# Nanobody mutants against a Lactiplantibacillus bacteriocin immunity protein

The starting design is a 112-residue nanobody (VHH) that sits against helices and neighbouring loops of a bacteriocin immunity protein from Lactiplantibacillus. Every structure here is a prediction, and every binding outcome is inferred from those structures without any measurement.

Target sequence: MMKQQQKLARLTTVNQLLEQLNTSVPIEKVEIRKLISQAYATINQPDSVTKRYQQIPDAINELIGQLQVMAVAKKYHFSSEQDQLIANLTTSTNKMFAHGWYGLIAMSGIGK

Starting design: EVQLVESGGGLVQAGGSLRLSCVASGINSSTNNMAWYRQPPGNERDWVATIFGDSTVYADSVKGRFTVSRDNAKNTLYLQMNSLEPEDTATYYCWDPRTEIWGQGTLVTVSS

Folding the sequences together gives this model.
Amino acid sequence: MMKQQQKLARLTTVNQLLEQLNTSVPIEKVEIRKLISQAYATINQPDSVTKRYQQIPDAINELIGQLQVMAVAKKYHFSSEQDQLIANLTTSTNKMFAHGWYGLIAMSGIGK
Amino acid sequence: EVQLVESGGGLVQAGGSLRLSCVASGINSSTNNMAWYRQPPGNERDWVATIFGDSTVYADSVKGRFTVSRDNAKNTLYLQMNSLEPEDTATYYCWDPRTEIWGQGTLVTVSS
Repeated sequence: MMKQQQKLARLTTVNQLLEQLNTSVPIEKVEIRKLISQAYATINQPDSVTKRYQQIPDAINELIGQLQVMAVAKKYHFSSEQDQLIANLTTSTNKMFAHGWYGLIAMSGIGK
Repeated sequence: EVQLVESGGGLVQAGGSLRLSCVASGINSSTNNMAWYRQPPGNERDWVATIFGDSTVYADSVKGRFTVSRDNAKNTLYLQMNSLEPEDTATYYCWDPRTEIWGQGTLVTVSS
């Protein structure tokens, strides 16, 4: 069982990645920014560190799934920087996206 | 030590407006990534809104009626509440997930 300090460190890392991704998206892209902000709100509810940590996989998987829908629908083209931030979020939450989900790479390469 | 102080609550008629304030003080305090919660009488705390950098996200029940803003110079988070309904009656709290600090709350009573 992870120590509280390790869970806090993981929460901090995920929150920093969400902040970086949100800042990289133009302010007028409200739909994407709303999705990012919702993920932030989900993992930063006023709960114990353990309960907030446990929300990370579901919150990030929901975010990544919604971003994939937008990319496939050509509603937004993610930059290389944004693709890397999304990849880092996926890696930091669970392995399901890190190994079997190369759709993030395919999304960034749509048209080739 | 970070402290949060809410104010601006009171009694208001349905359809009315109030602006709540949450002043953050202490070393390393900020209003960049904070949330508003409310606790109706006899119920659990409910999420109202989150400010995340320059993005905001709202609960469906308050969307279009409530607006979050901040004044970084005053280290103050605001909740502008318009078109108030009796169901908005609650004690309102601000929450800082980085320090896990609650304010004392400010009571809003909306009469029909």

Numbering runs sequentially along each chain, with no antibody scheme applied. The binder's CDR2 lies across the helical surface, with Phe52 among the target's Leu18, Glu19, Asn22, Ser37 and Tyr40. In CDR1, Asn33 reaches the target's Glu19 and Tyr40. The binder's Trp95 and Pro97 in CDR3, with framework Tyr37 and Trp102, gather around the target's Asn44–Pro46 loop.

Each mutant is compared with the parent sequence, the best design up to that point. Its mutations are carried forward only where this is stated.

## 1. N33E/P97K

The binder's Asn33 hydrogen-bonds to target Glu19 and rests on Tyr40, while Pro97 lies against target Tyr40 and Asn44 and bonds through its backbone to Arg52. N33E/P97K leaves the nanobody a much weaker predicted binder. No reliable pose emerges. Charge repulsion is plausible, since each new side chain would approach a like charge, Glu19 or Arg52.

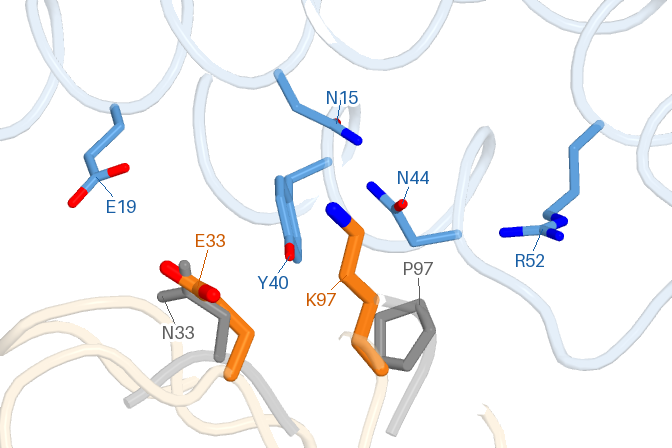
N33E/P97K near target Glu19, Tyr40, Asn44 and Arg52, with old side chains gray, new ones orange and target residues blue. These views use one predicted model apiece and draw its polar contacts as dashes; the text counts only contacts that most of the models share.

## 2. N33F/D54T

This mutant replaces Asn33, the partner of target Glu19 and Tyr40, and CDR2's Asp54, which leans on target Ile27. When N33F/D54T is modelled, the complex is strongly destabilized. The binder's placement becomes uncertain. Phenylalanine cannot keep the side-chain bond to Glu19 and may be too bulky, though D54T could also contribute.

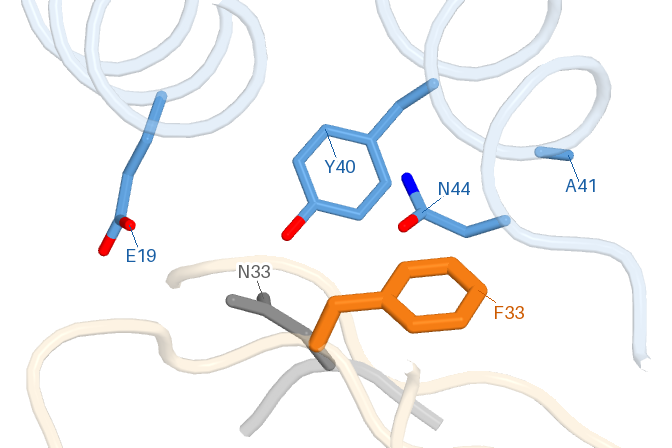
N33F beside target Glu19, Tyr40, Ala41 and Asn44.

## 3. F52H/S55T

In CDR2, Phe52 touches target Leu18, Glu19, Asn22, Ser37 and Tyr40, and Ser55 hydrogen-bonds to target Asn22 and Arg33. There is reason to expect that F52H/S55T makes binding stronger, and it becomes the parent sequence.

His52 keeps the ring contacts except Glu19, and hydrogen-bonds to Ser37 and, through its backbone, Asn22. Thr55 gives up Asn22, keeps the Arg33 bond and nestles against Arg33, Lys34 and Ser37. A polar ring and an extra methyl group seem to suit this partly polar surface. Elsewhere, the binder's Lys63 no longer sits near the like-charged target Lys34, and Pro97 loses its bond to target Arg52.

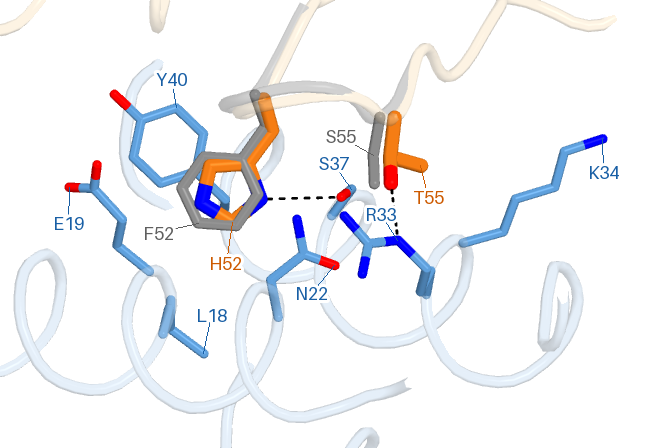
F52H/S55T among target Leu18, Asn22, Arg33, Ser37 and Tyr40.

## 4. H52R/P97S

His52 bridges target Asn22 and Ser37, and Pro97 rests on target Tyr40 and Asn44. Our model suggests that H52R/P97S severely hinders recognition of the target. The complex has no dependable pose. Arginine may be too long for the histidine's site, and serine may loosen CDR3.

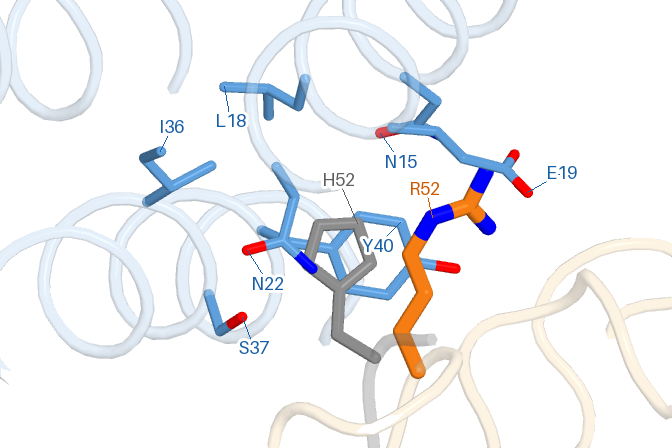
H52R overlaid on the parent's pose, near target Leu18, Asn22, Ser37 and Tyr40.

## 5. T31L/T99S

Neither Thr31 in CDR1 nor Thr99 in CDR3 touches the target consistently. Set against the parent sequence, the T31L/T99S mutant is predicted to bind tighter, and both mutations are carried forward. Leu31 and Ser99 make no lasting contact either, so the interface does not explain the gain.

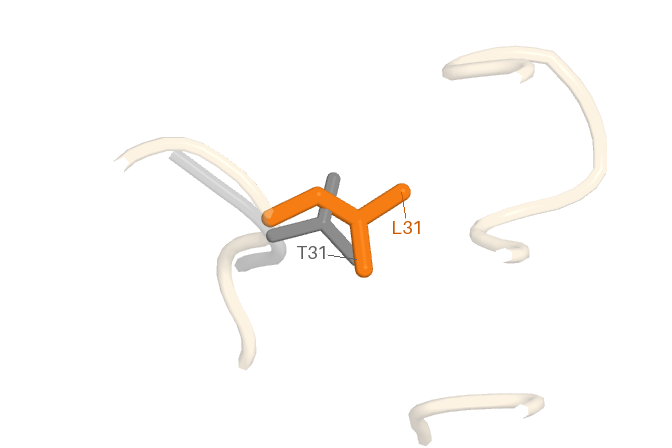
T31L, with no target residue close enough to be drawn.

## 6. R98E/E100D

In CDR3, Arg98 has no regular partner, while Glu100 forms a salt bridge with target Arg52. With R98E/E100D introduced, predicted affinity rises, and this mutant becomes the parent sequence.

Neither new residue holds a steady contact, so the salt bridge appears dispensable. The binder's Pro97 regains its backbone bond to Arg52, Val57 picks up target Gln38, and Trp95 trades a hydrogen bond for packing at target Asn44. Trp47 leaves target Ala41. The more acidic loop may settle better near Arg52.

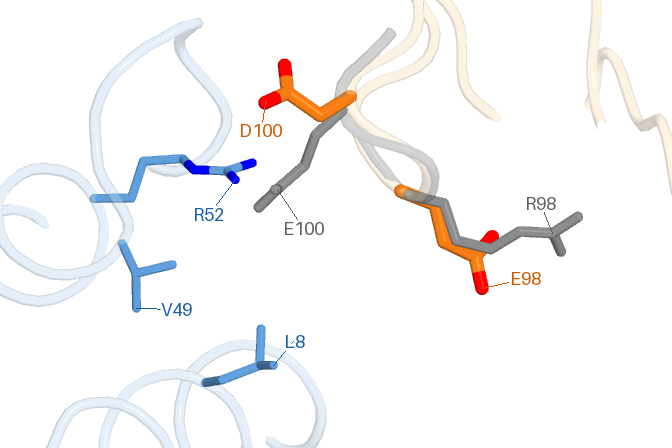
R98E/E100D with target Leu8, Val49 and Arg52.

## 7. N32T/T56D

CDR1's Asn32 hydrogen-bonds to target Glu19 in the parent sequence, and CDR2's Thr56 only grazes target Lys34. N32T/T56D leaves the nanobody a weaker binder in the prediction. The shorter Thr32 hardly reaches Glu19. Asp56 gains a backbone bond to Lys34 and the binder's Trp47 returns to target Ala41, but these apparently do not make up the loss.

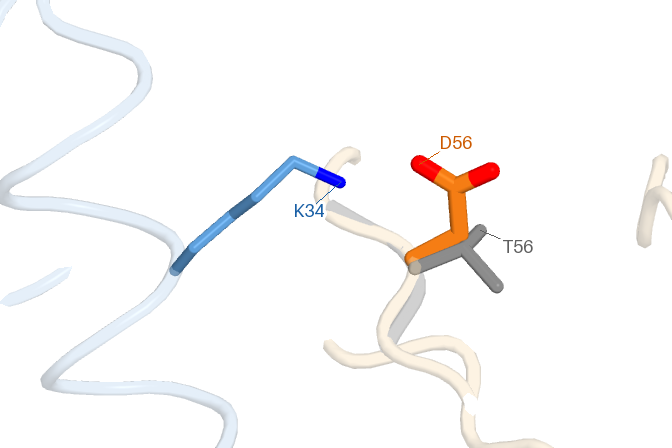
T56D beside target Lys34.

## 8. H52Q/V57F

His52 sits between target Asn22 and Ser37, and Val57, also in CDR2, lies on target Lys34, Ser37 and Gln38. In the model, H52Q/V57F greatly destabilizes the complex. No trustworthy arrangement is found. Glutamine can hydrogen-bond but lacks a ring, and phenylalanine may crowd the helix.

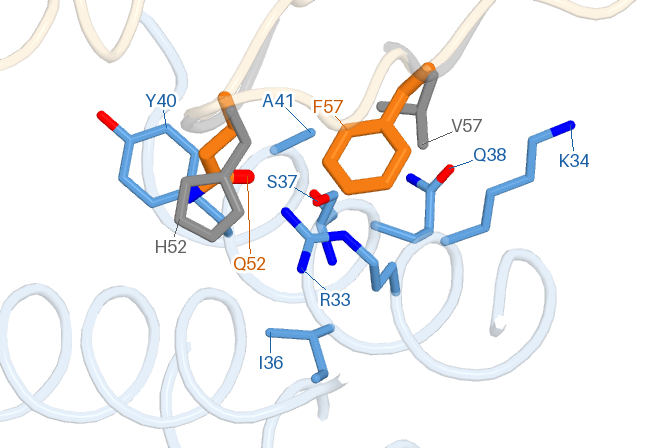
H52Q/V57F overlaid on the parent's pose, near target Lys34, Ser37, Gln38 and Tyr40.

## 9. H52F/T55S

This restores the starting residues in place of His52 and Thr55, which hydrogen-bond to target Ser37 and Arg33 respectively. H52F/T55S is expected to make binding far weaker. Phe52 touches more of the target, adding Glu19 and Ile36, but cannot bond to Ser37. Ser55 bonds to Asn22 and gives up threonine's hold on the helix. As in mutant 3, the polar ring and branched hydroxyl side chain look like the better pair.

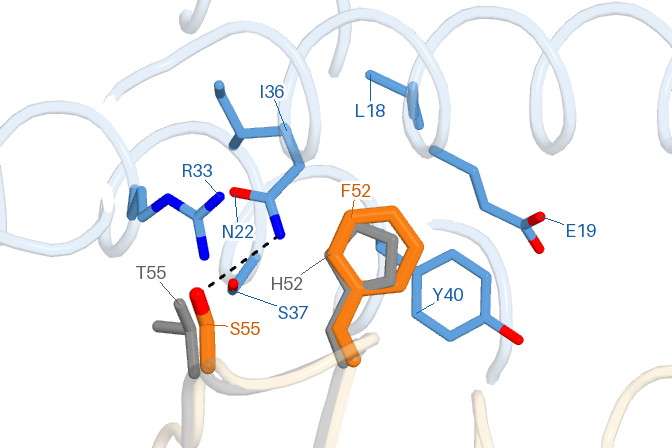
H52F/T55S among target Glu19, Asn22, Arg33, Ile36 and Ser37.

## 10. H52R/V57D

The binder's His52 and Val57 both touch target Ser37, and Val57 also covers Lys34 and Gln38. The model suggests that H52R/V57D badly impairs recognition. It yields no convincing pose. Arginine again removes the ring, and aspartate puts a charge where valine offered nonpolar packing, so either could be responsible.

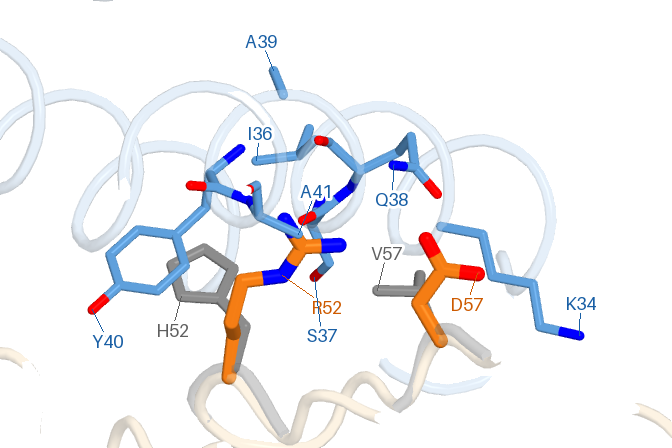
H52R/V57D overlaid on the parent's pose, near target Lys34, Ser37, Gln38 and Tyr40.

## 11. N33P/T50R

Asn33 rests on target Tyr40, and CDR2's Thr50 fits against Tyr40 and Ala41. Compared with the parent sequence, N33P/T50R is predicted to bind much more weakly. Its position on the target is unresolved. Proline may distort CDR1, and arginine probably needs more room than threonine's site offers.

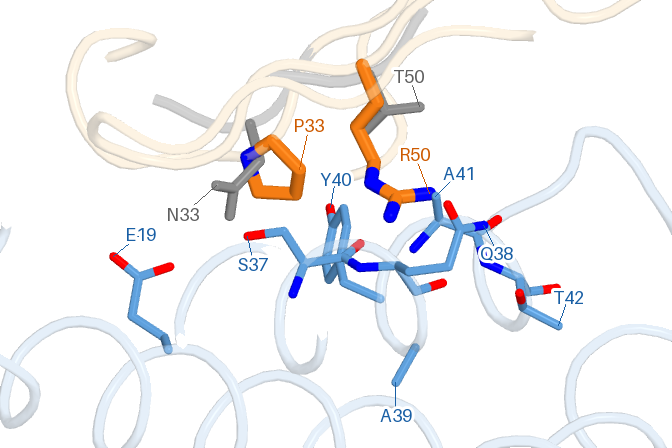
N33P/T50R overlaid on the parent's pose, near target Glu19, Tyr40 and Ala41.

## 12. T50W/T55Y

Two CDR2 threonines become aromatic: Thr50, on target Tyr40 and Ala41, and Thr55, on target Arg33, Lys34 and Ser37. With T50W/T55Y in place, computed affinity falls sharply. The binder has no reliable placement. Both threonines lie close against the helix, where large rings would probably push the partners apart.

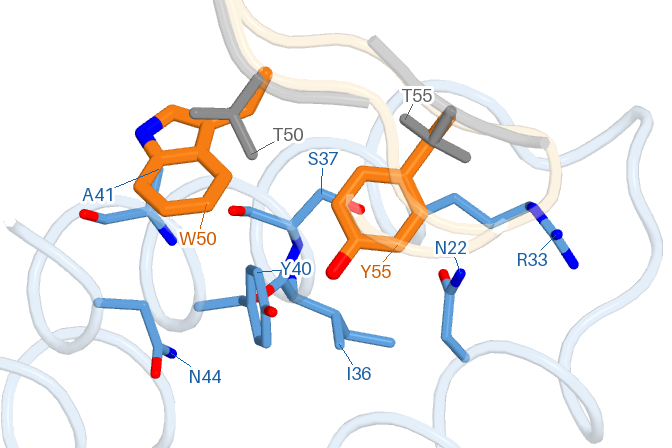
T50W/T55Y overlaid on the parent's pose, near target Arg33, Ser37, Tyr40 and Ala41.

## 13. N33G/D54E

The binder's Asn33 touches target Tyr40, and Asp54 touches target Ile27. N33G/D54E leaves a far weaker predicted binder. Gly33 scarcely meets Tyr40. Glu54 keeps Ile27 and forms a salt bridge with target Arg33, but Thr55 loses its hold on that arginine and His52 loses its backbone bond to target Asn22. The new bridge may come at the expense of its neighbours.

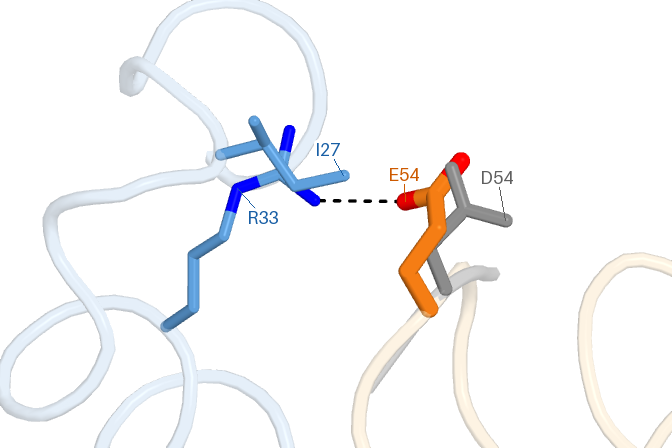
D54E with target Ile27 and Arg33.

## 14. T55A/P97V

Thr55 hydrogen-bonds to target Arg33, while Pro97 touches target Asn44 and bonds through its backbone to Arg52. When T55A/P97V is modelled, the complex is heavily destabilized. No pose can be trusted. Alanine has no hydroxyl and valine lacks proline's rigidity, so both CDR2 and CDR3 may lose their grip.

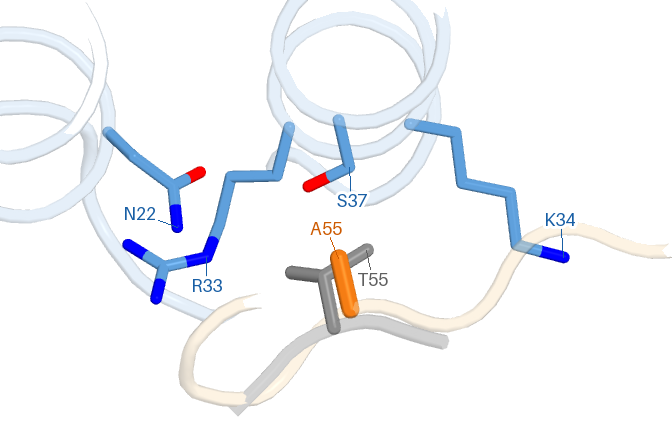
T55A near target Asn22, Arg33, Lys34 and Ser37.

## 15. N33G/T50I

Asn33 and Thr50 both lie on target Tyr40, with Thr50 also touching Ala41. There is reason to expect much weaker binding from N33G/T50I. The prediction settles on no clear pose. Glycine removes one support for Tyr40, and the larger, nonpolar isoleucine may disturb the other.

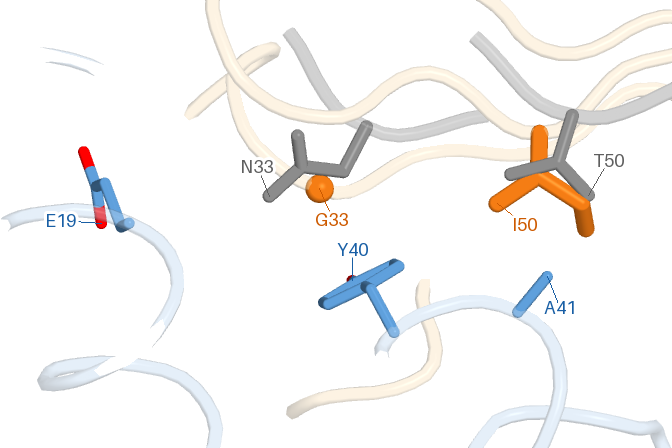
N33G/T50I near target Glu19, Tyr40 and Ala41.

## 16. S29A/T55N

CDR1's Ser29 has no consistent partner, whereas Thr55 bonds to target Arg33 and packs along Arg33, Lys34 and Ser37. Our model suggests that S29A/T55N hinders recognition. Ala29 is likewise unengaged. Asn55 hydrogen-bonds to Asn22, Arg33 and Ser37 but no longer packs on Lys34 or Ser37, and Pro97 loses its bond to target Arg52. Extra hydrogen bonds apparently do not replace threonine's fit.

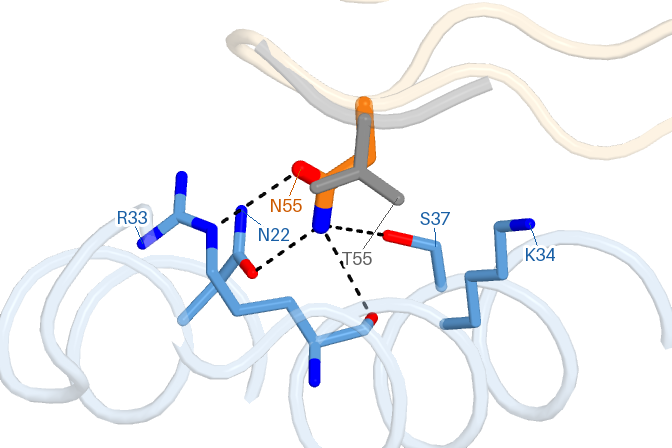
S29A/T55N shown at position 55, with target Asn22, Arg33, Lys34 and Ser37.

## 17. H52F/T56L

His52 hydrogen-bonds to target Asn22 and Ser37, and Thr56 brushes target Lys34. Next to the parent sequence, H52F/T56L is predicted to bind far more weakly.

Phe52 again adds target Glu19 and Ile36 but makes neither hydrogen bond, and Leu56 finds no steady partner. Nearby contacts shift: Asp54 leaves target Ile27 for a salt bridge with Arg33, Thr55 stops packing on Arg33 and bonds to Asn22, Thr50 loses Ala41, and Asn33 gains Glu19. Together with mutant 9, this points to histidine's polar ring as important.

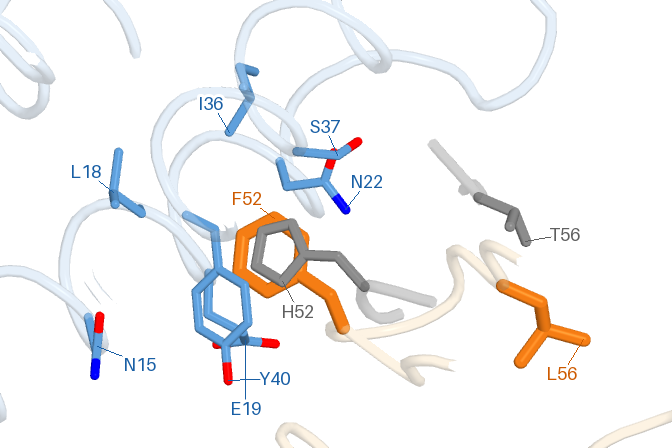
H52F/T56L with target Leu18, Glu19, Asn22, Ser37 and Tyr40.

## 18. N32L/D54E

The binder's Asn32 bonds to target Glu19, and Asp54 rests on target Ile27. Once N32L/D54E is introduced, predicted affinity drops steeply. Leu32 cannot make that bond and only skims Glu19. Glu54 keeps Ile27, but Thr55 loses its bond to target Arg33, as in mutant 13, suggesting that the longer acid disturbs it.

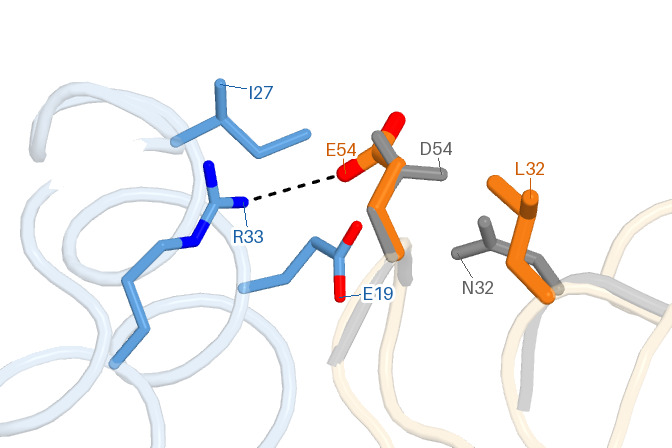
N32L/D54E with target Glu19, Ile27 and Arg33.

## The resulting design and what the target wants

The best design is mutant 6, which carries T31L/F52H/S55T/R98E/T99S/E100D. It is predicted to bind far better than the starting design, with a confidently modelled interface.

Final sequence: EVQLVESGGGLVQAGGSLRLSCVASGINSSLNNMAWYRQPPGNERDWVATIHGDTTVYADSVKGRFTVSRDNAKNTLYLQMNSLEPEDTATYYCWDPESDIWGQGTLVTVSS

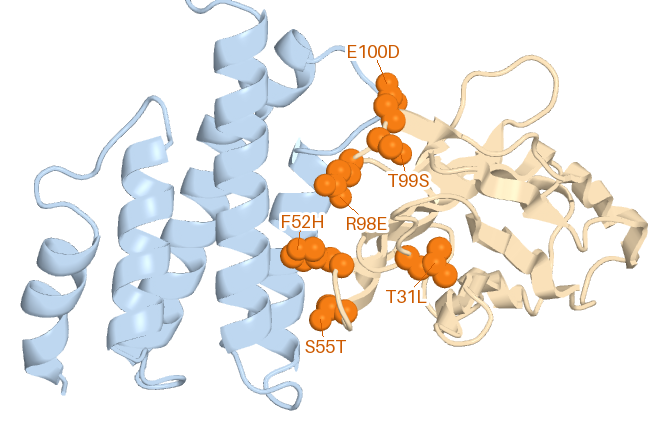
The whole final complex, with the target pale blue, the binder pale orange and side chains that differ from the start as orange spheres.

Because mutations came in pairs, preferences at single positions are inferences. The predictions favor a compact CDR2 that combines packing with hydrogen bonds. That means histidine's polar ring at binder position 52, bonding to target Asn22 and Ser37, and threonine at 55, holding target Arg33. Around them, modest side chains fit: Thr50 on target Tyr40 and Ala41, Asp54 on Ile27, and Val57 along Lys34, Ser37 and Gln38.

In CDR1, the predictions favor asparagine at 32 for target Glu19 and at 33 for target Tyr40. The binder's Pro97 is best kept beside target Asn44 and Arg52. Its aromatic Tyr37, Trp95 and Trp102 cover target Pro46 but are untested. Positions 31 and 98–100 accept change without needing direct contacts.

The predictions argue against bulky or charged replacements at 50 and 57, lengthening Asp54, and replacing Asn32, Asn33, His52, Thr55 or Pro97. An added salt bridge or hydrogen bond is a poor trade when it displaces the existing fit along the helix.